The target was an ATP-binding protein from Xanthomonas, possibly a single domain of it. Its site was mostly helical, with leucines lying beside charged side chains and a long loop along one edge.

Target sequence: MMLRWQMEPALDALAQLSDSVEAALLRHGVSGEQVSRTRLIVEELACNTLEHGHLRRAPRPVDVIVHLQPDALVLEFHDSGPAFDPRSAPVPDLDADIAERPIGGLGLHLVQQLADRLEYRHDGGRNVVRIVLLQPADPSLQESPA

The starting binder, a 79-residue minibinder: RRFNAADDPADIRFAIRQMSRYIELIEMARDSEEIKELIMLRMGQIVNSFKEPNPELYEFLKDGLDRAFKEYREYKAAQ

Folding the sequences together gives this model.
């Protein structure tokens, strides 16, 4: 089963999309933890697009696609910003004084840690990020009734 | 540069909502102590983004976050 959203690259649109993703995933029985992981990943990737999209006239909306599979959620995030592999973001120095040296990439680092797999391609003027979130080995531990 | 618009009410509201979602994930993430620590660091980064555009909100959020970090680390040290 495939779910799809499009959004204009604006914070108000992102907030609405994030709420819509949550409602749809809960309606399809996705666990609260996986719903929260999905929302966090989408928000961090979209915020990255917003921070960089103003440097380029990218007229296409952002696309968010979720494939519901028995053993995984497969997320795809498509934007029209400059080519940027989220795996290439600088690894944050967790011991550094954050106030002295704001280092980007902590949100993208968190995305990489939440993902069981993260793949990237740049195709047709779009960044495509694919994230796999695997189901737990024992689905009965995940199937708490909503 | 992320914070030229950081005194924009829409940016502030989104950051506050993002903080709430991170708190929800900490409460739900049952097995990922490393992930909980990263979320707390990300929340600190978000709170620090208010320091210039909204210092009163920054002080309020920083106090709450500092207490939460201290309690979390004391709990971990007792494990």
């Amino acid at each position: 089963m495939m779910l799809r959203w499009q959004m204009e690259p604006a914070l108000d649109a992102l907030a609405q999309l994030s709420d819509s993703v949550e409602a749809a995933l809960l309606r399809h029985g996705v666990s609260g933890e996986q719903v929260s992981r999905t929302r966090l990943i989408v928000e961090e990737l979209a915020c990255n697009t917003l921070e960089h999209g103003h440097l380029r006239r990218a007229p296409r909306p952002v696309d968010v696609i979720v494939h519901l599979q028995p053993d995984a959620l497969v997320l795809e995030f498509h934007d029209s910003g400059p080519a940027f592999d989220p795996r290439s973001a600088p690894v944050p120095d967790l011991d550094a004084d954050i106030a002295e040296r704001p280092i980007g990439g902590l949100g993208l680092h968190l995305v990489q840690q939440l993902a069981d797999r993260l793949e990237y391609r740049h195709d047709g003027g779009r960044n495509v990020v694919r994230i796999v979130l695997l189901q737990p080995a024992d689905p009965s531990l995940q199937e708490s009734p909503a | 540069r992320r914070f030229n618009a950081a005194d924009d009410p829409a940016d502030i509201r989104f950051a506050i909502r993002q903080m709430s979602r991170y708190i929800e994930l900490i409460e739900m993430a049952r097995d990922s102590e490393e992930i909980k620590e990263l979320i707390m660091l990300r929340m600190g980064q978000i709170v620090n983004s208010f320091k210039e555009p909204n210092p009163e909100l920054y002080e309020f959020l920083k106090d709450g976050l500092d207490r939460a970090f201290k309690e979390y680390r004391e709990y971990k040290a007792a494990q």

All structures were modelled, so every effect on binding is a prediction rather than a measurement.

On the binder's first helix, F14 lay against target L11, L14, E43 and C47, while Q18 and Y22 hydrogen-bonded to target E44. On its second helix, R42 formed a salt bridge with that same glutamate and joined L38 and I39 around target L110. Each variant was built on the reference, the best design so far, which was initially this one.

With L25→M/E34→I/R42→K in the sequence, predicted affinity was about unchanged. Binder K42 kept the salt bridge to target E44 but lost arginine's packing against target L106, G107 and L110. New contacts may have compensated: binder M25 reached target S36 and R37, and binder I34 met target Q113. The edits were not kept.

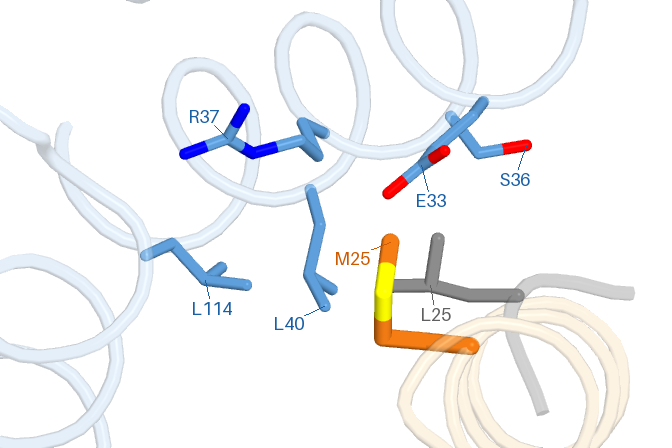
L25→M near target E33, S36, R37, L40 and L114, with the old side chain gray, the new one orange and target residues blue. The close-ups each come from a single predicted structure, whose polar contacts are dashed; the discussion ignores those that don't recur across predictions.

The Q18→F/K70→R/R73→K variant was predicted to perform worse than the reference. Phenylalanine could not replace glutamine's hydrogen bond to target E44 and found no lasting contact of its own. The conservative third-helix edits lay off the interface, making Q18→F the likeliest cause.

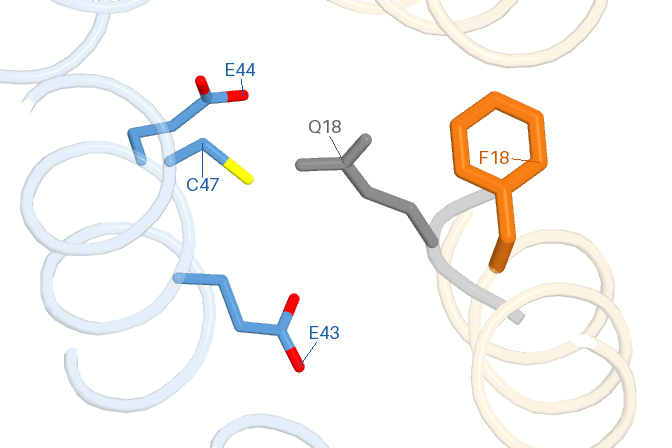
Q18→F with target E43, E44 and C47.

Next came E24→S/I39→L/R42→I, which gave a looser binder in the model. Binder L39 still touched target L110, and position 24 had no stable contact either way. Isoleucine at 42 retained packing against target L106 and L110 but could not pair with target E44, suggesting that packing alone was insufficient there.

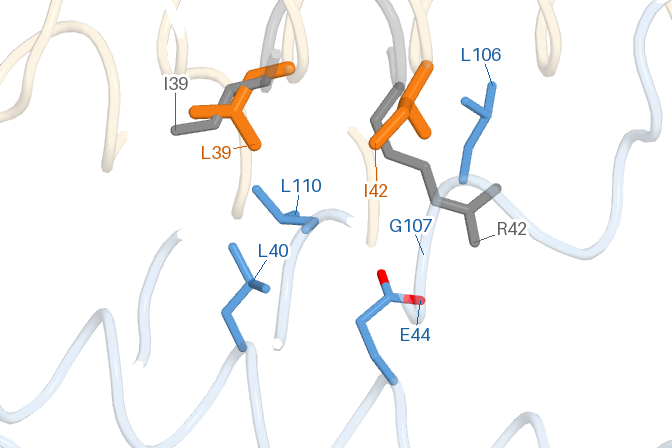
R42→I and I39→L with target L40, E44, L106, G107 and L110.

When Q18→R/L41→Q/K70→R was introduced, predicted binding was essentially unchanged, and the reference stood. Binder R18 turned the hydrogen bond with target E44 into a salt bridge, and binder Q41 still rested on target L94. Position 18 apparently tolerated another polar donor facing the acid.

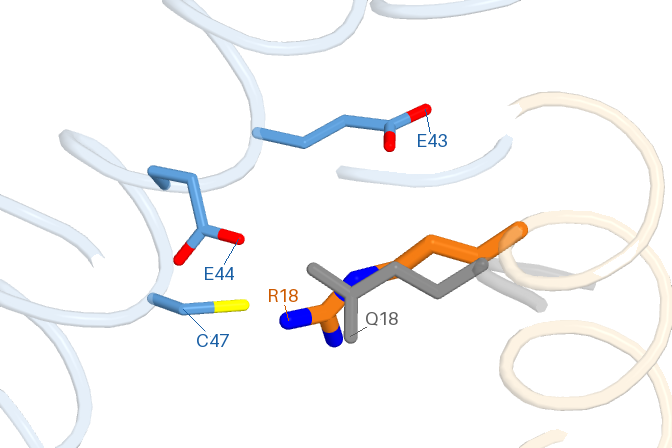
Q18→R with target E43, E44 and C47.

Once R17→Y/R21→K/R42→I was in place, computed affinity was lower. The binder shifted and lost the salt bridges from these positions to target D19, E43 and E44, respectively. Its new contacts, including a hydrogen bond from Y17 to target R39, seemingly did not repay that loss.

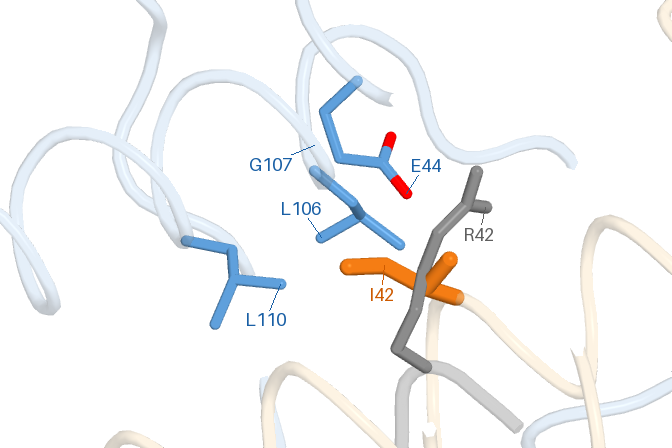
R42→I with target E44, L106, G107 and L110.

The Y22→F/I35→E/R42→L variant performed far worse than the reference in the prediction. No reliable bound arrangement emerged, so new contacts could not be read. The edits removed both the hydroxyl and the positive charge that had engaged target E44, and put an acid near target leucines, any of which could have contributed.

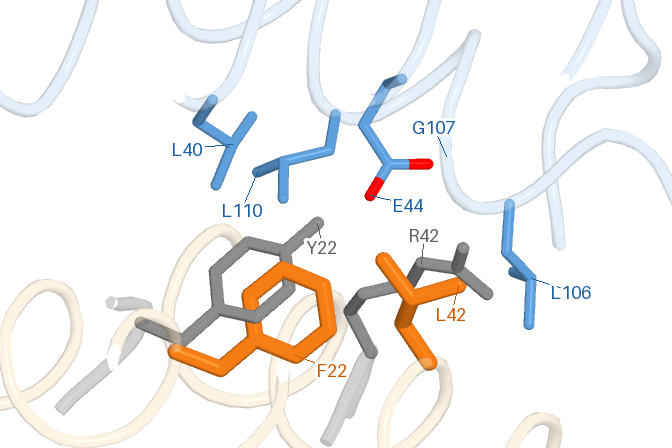
R42→L and Y22→F with target L40, E44, L106, G107 and L110.

Evaluation of E24→F/R30→H/L38→Y predicted a far looser binder, which could not be placed with confidence. Binder L38 had nestled among target L94, H109, L110 and Q113, whereas the other two positions had made little contact. Tyrosine may have been too bulky for that space.

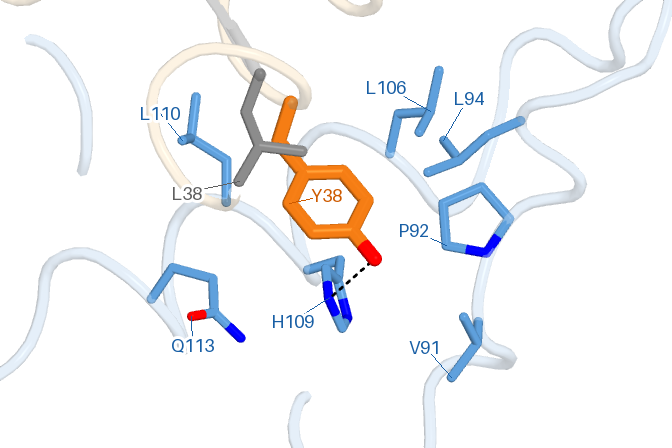
L38→Y with target residues including L94, H109, L110 and Q113.

Introducing D11→Y/A29→Y/R30→Q left modelled binding much the same. In a shifted pose, binder Y11 lay on target L11 as the aspartate had, and Y29 in the binder's loop reached target L114. Binder Q30 lost a glancing contact with target E33. The added aromatic surface brought no net gain and was not retained.

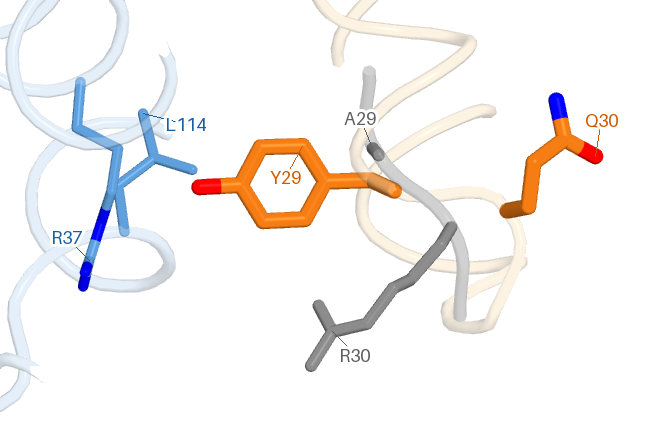
A29→Y and R30→Q near target R37 and L114, with the old binder laid onto the new pose.

With F14→Y/Y22→L/R42→E, expected affinity was far lower, and the model settled on no trustworthy pose. Glutamate at binder position 42 would have faced target E44 with a like charge, and leucine at 22 could not hydrogen-bond to it. Both were plausible causes, though neither could be separated from the hydroxyl added at 14.

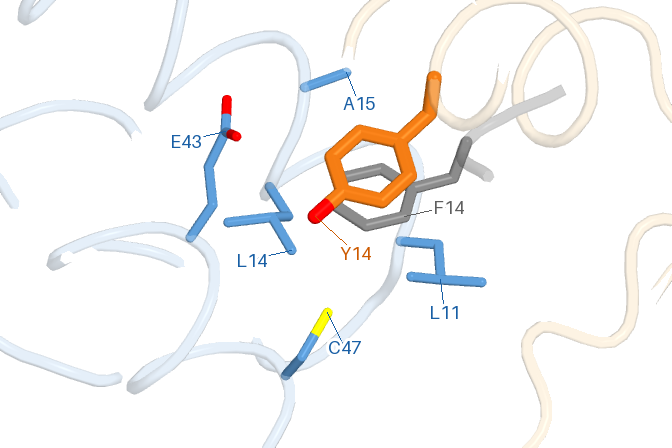
F14→Y with target L11, L14, A15, E43 and C47.

The R21→Q/M28→L/E34→D variant was predicted to perform on par with the reference and did not replace it. Binder Q21 gave up the salt bridge to target E43 but also removed a positive charge beside target R39, perhaps an even trade. Binder L28 preserved methionine's contacts, while binder Q18 lost its hydrogen bond without evident net cost.

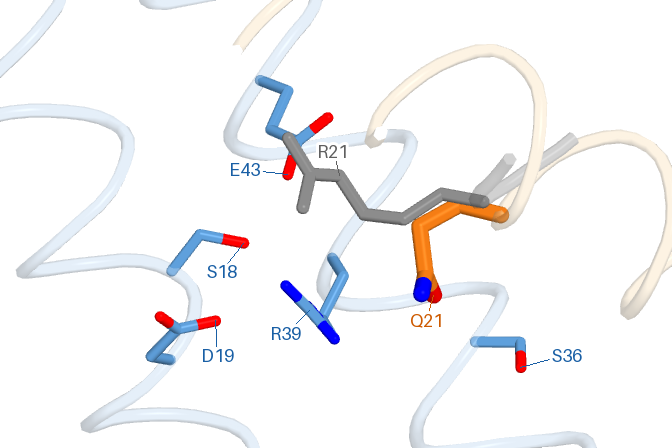
R21→Q with target S18, D19, S36, R39 and E43.

The pair A10→I/R42→K yielded a binder computed to be looser. Binder I10 gained packing against target D12, while K42 again held target E44 but left target L106, G107 and L110. Lysine supplies arginine's charge without its broad, flat end, which may explain the lost packing.

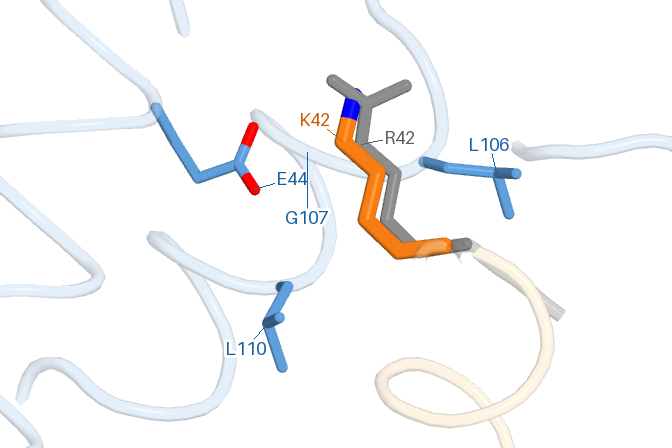
R42→K with target E44, L106, G107 and L110.

When Q18→L/R42→K was introduced, predicted binding weakened. Binder L18 rested against target E43 instead of hydrogen-bonding to target E44. Binder K42 kept the salt bridge and touched target L106, but no longer target G107 or L110. Either a nonpolar group beside the acids or the reduced packing could have been responsible.

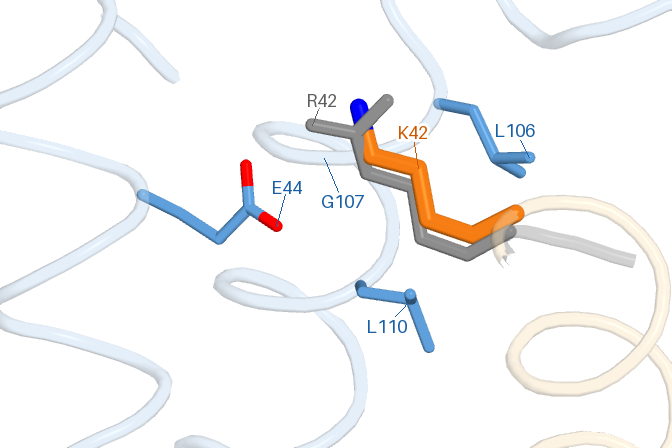
R42→K in this variant, beside target E44, L106, G107 and L110.

Once R2→Y/I39→F was in the sequence, predicted affinity was far higher, and this variant became the reference. On the binder's second helix, F39 spanned target L110 and L114, where isoleucine had reached only the former. Binder Y2 lost arginine's contact with target E51 and made no steady replacement. The pose shifted: binder Q18 switched its hydrogen bond to target E43, and binder E24 and R30 gained hydrogen bonds to target S36 and Q34, respectively. An aromatic ring covering both leucines was the more direct explanation, but neither edit was tried alone.

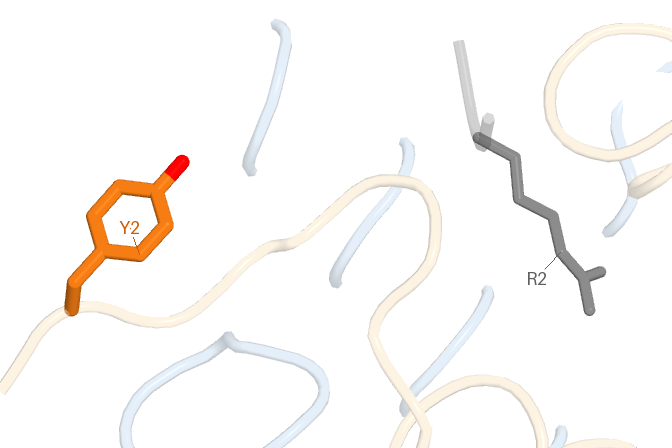
R2→Y with the old binder laid onto the new pose and no target residue close enough to draw.

The E37→R/G44→A/F60→Y variant was predicted to perform worse than this new reference. Binder R37 only grazed target L94, and the other edited positions stayed off the interface. The hydrogen bond from binder R30 to target Q34 disappeared, but the edited residues' own contacts did not explain the decline.

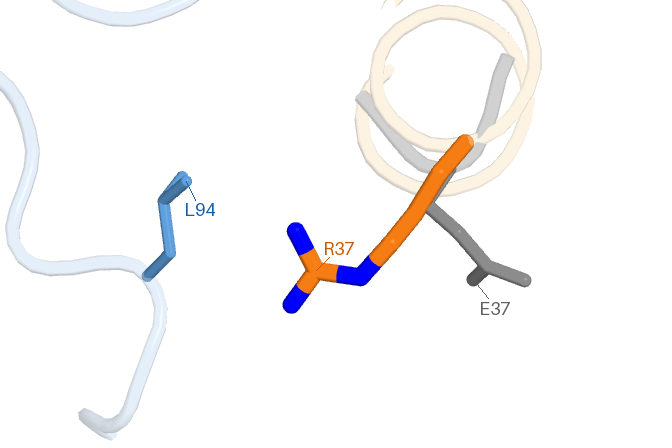
E37→R with target L94.

Testing E37→R/R42→K gave a far looser binder in the model. Binder K42 maintained the salt bridge and contact with target L110 but lost target L106, while binder R37 again just brushed target L94. The pose moved, and binder R30 lost its hydrogen bond. Keeping the charge at 42 did not suffice in this combination.

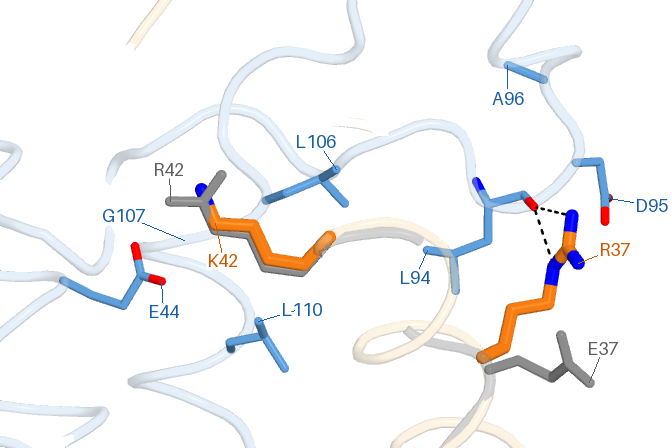
R42→K and E37→R with target residues including E44, L94, L106 and L110.

Introducing L25→M/R42→K greatly weakened predicted binding. Binder M25 exchanged target R37 and L40 for target S36, and binder K42 lost target L110. The shifted binder also lost the hydrogen bonds made by its E24 and R30. Both edits had been tolerated in the first variant, so their effect apparently depended on the surrounding sequence and pose.

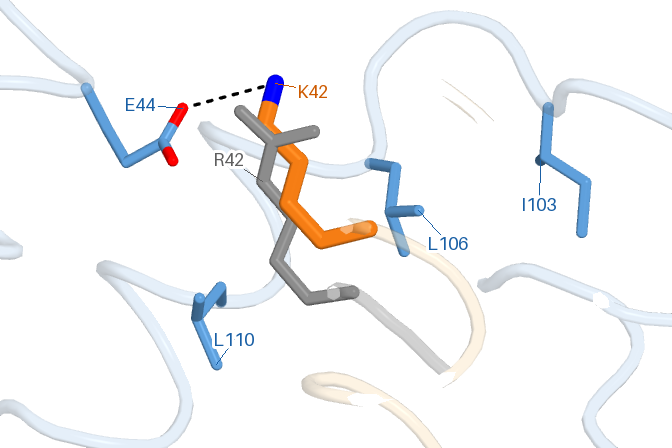
R42→K with target E44, I103, L106 and L110.

With D11→A/L65→Y in place, computed affinity was lower. The shorter alanine on the binder's first helix scarcely reached target L11, against which aspartate had packed. Y65 on the binder's third helix gained contact with target I98, which perhaps could not offset that loss.

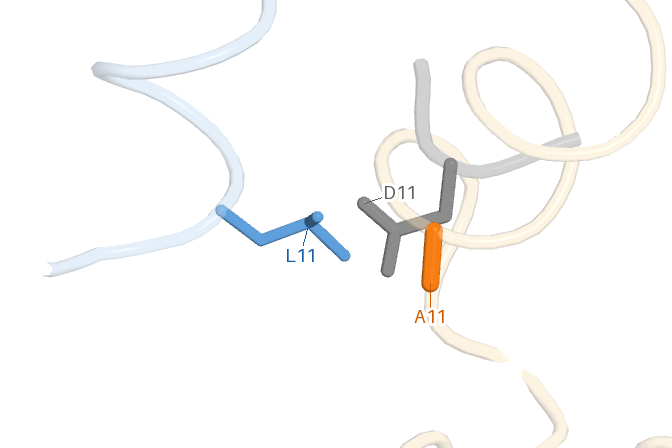
D11→A with target L11.

The A10→I/R17→D/L57→I variant was predicted to perform better than the reference and replaced it. Binder D17 made no lasting contact, giving up a salt bridge to target D19 but removing a like charge near target R39. Binder I10 packed against target D12, and binder I57 stayed off the interface. Reduced repulsion and added packing were both possible reasons, although A10→I had earlier appeared in a poorer variant alongside R42→K.

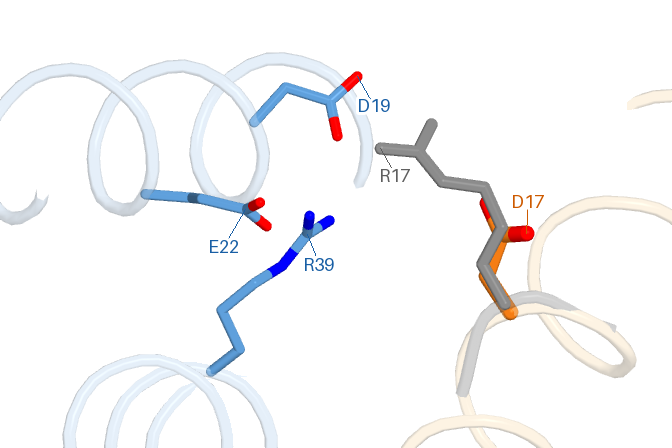
R17→D with target D19, E22 and R39.

The best design overall carried R2→Y/A10→I/R17→D/I39→F/L57→I and was predicted to bind far better than the start, with a confidently modelled interface.

Final sequence: RYFNAADDPIDIRFAIDQMSRYIELIEMARDSEEIKELFMLRMGQIVNSFKEPNPEIYEFLKDGLDRAFKEYREYKAAQ

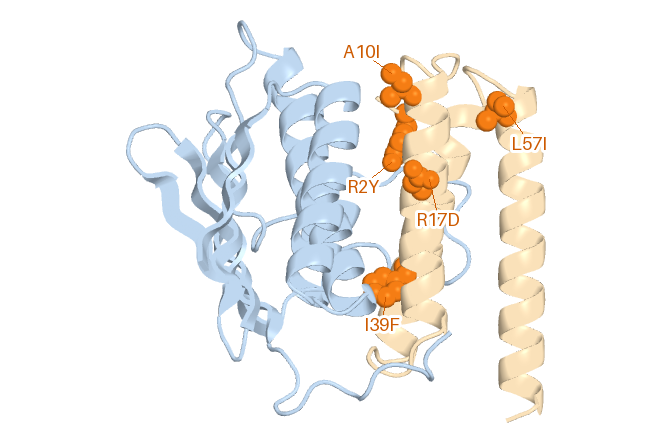
The final complex, with the target pale blue, the binder pale orange and side chains that differ from the start as orange spheres.

The predictions favored a binder that met target E43 and E44 with polar partners and covered the neighboring leucines. Binder R21 and R42 supplied the salt bridges, and Q18 and Y22 the hydrogen bonds, although arginine at 18 and glutamine at 21 were tolerated. For packing, they favored binder F14 near target L11 and L14, leucine at 38, and phenylalanine at 39 across target L110 and L114. Isoleucine at 10 and removal of the positive charge at 17 may also have helped.

Because edits always came in groups, the choices to avoid were inferences: nonpolar side chains at binder positions 18, 22 or 42, an acid at 42, tyrosine at 38 and alanine at 11. The most consistent preference was for arginine at 42, which combined charge pairing with leucine packing. Even lysine there accompanied weaker predicted binding in all but one variant.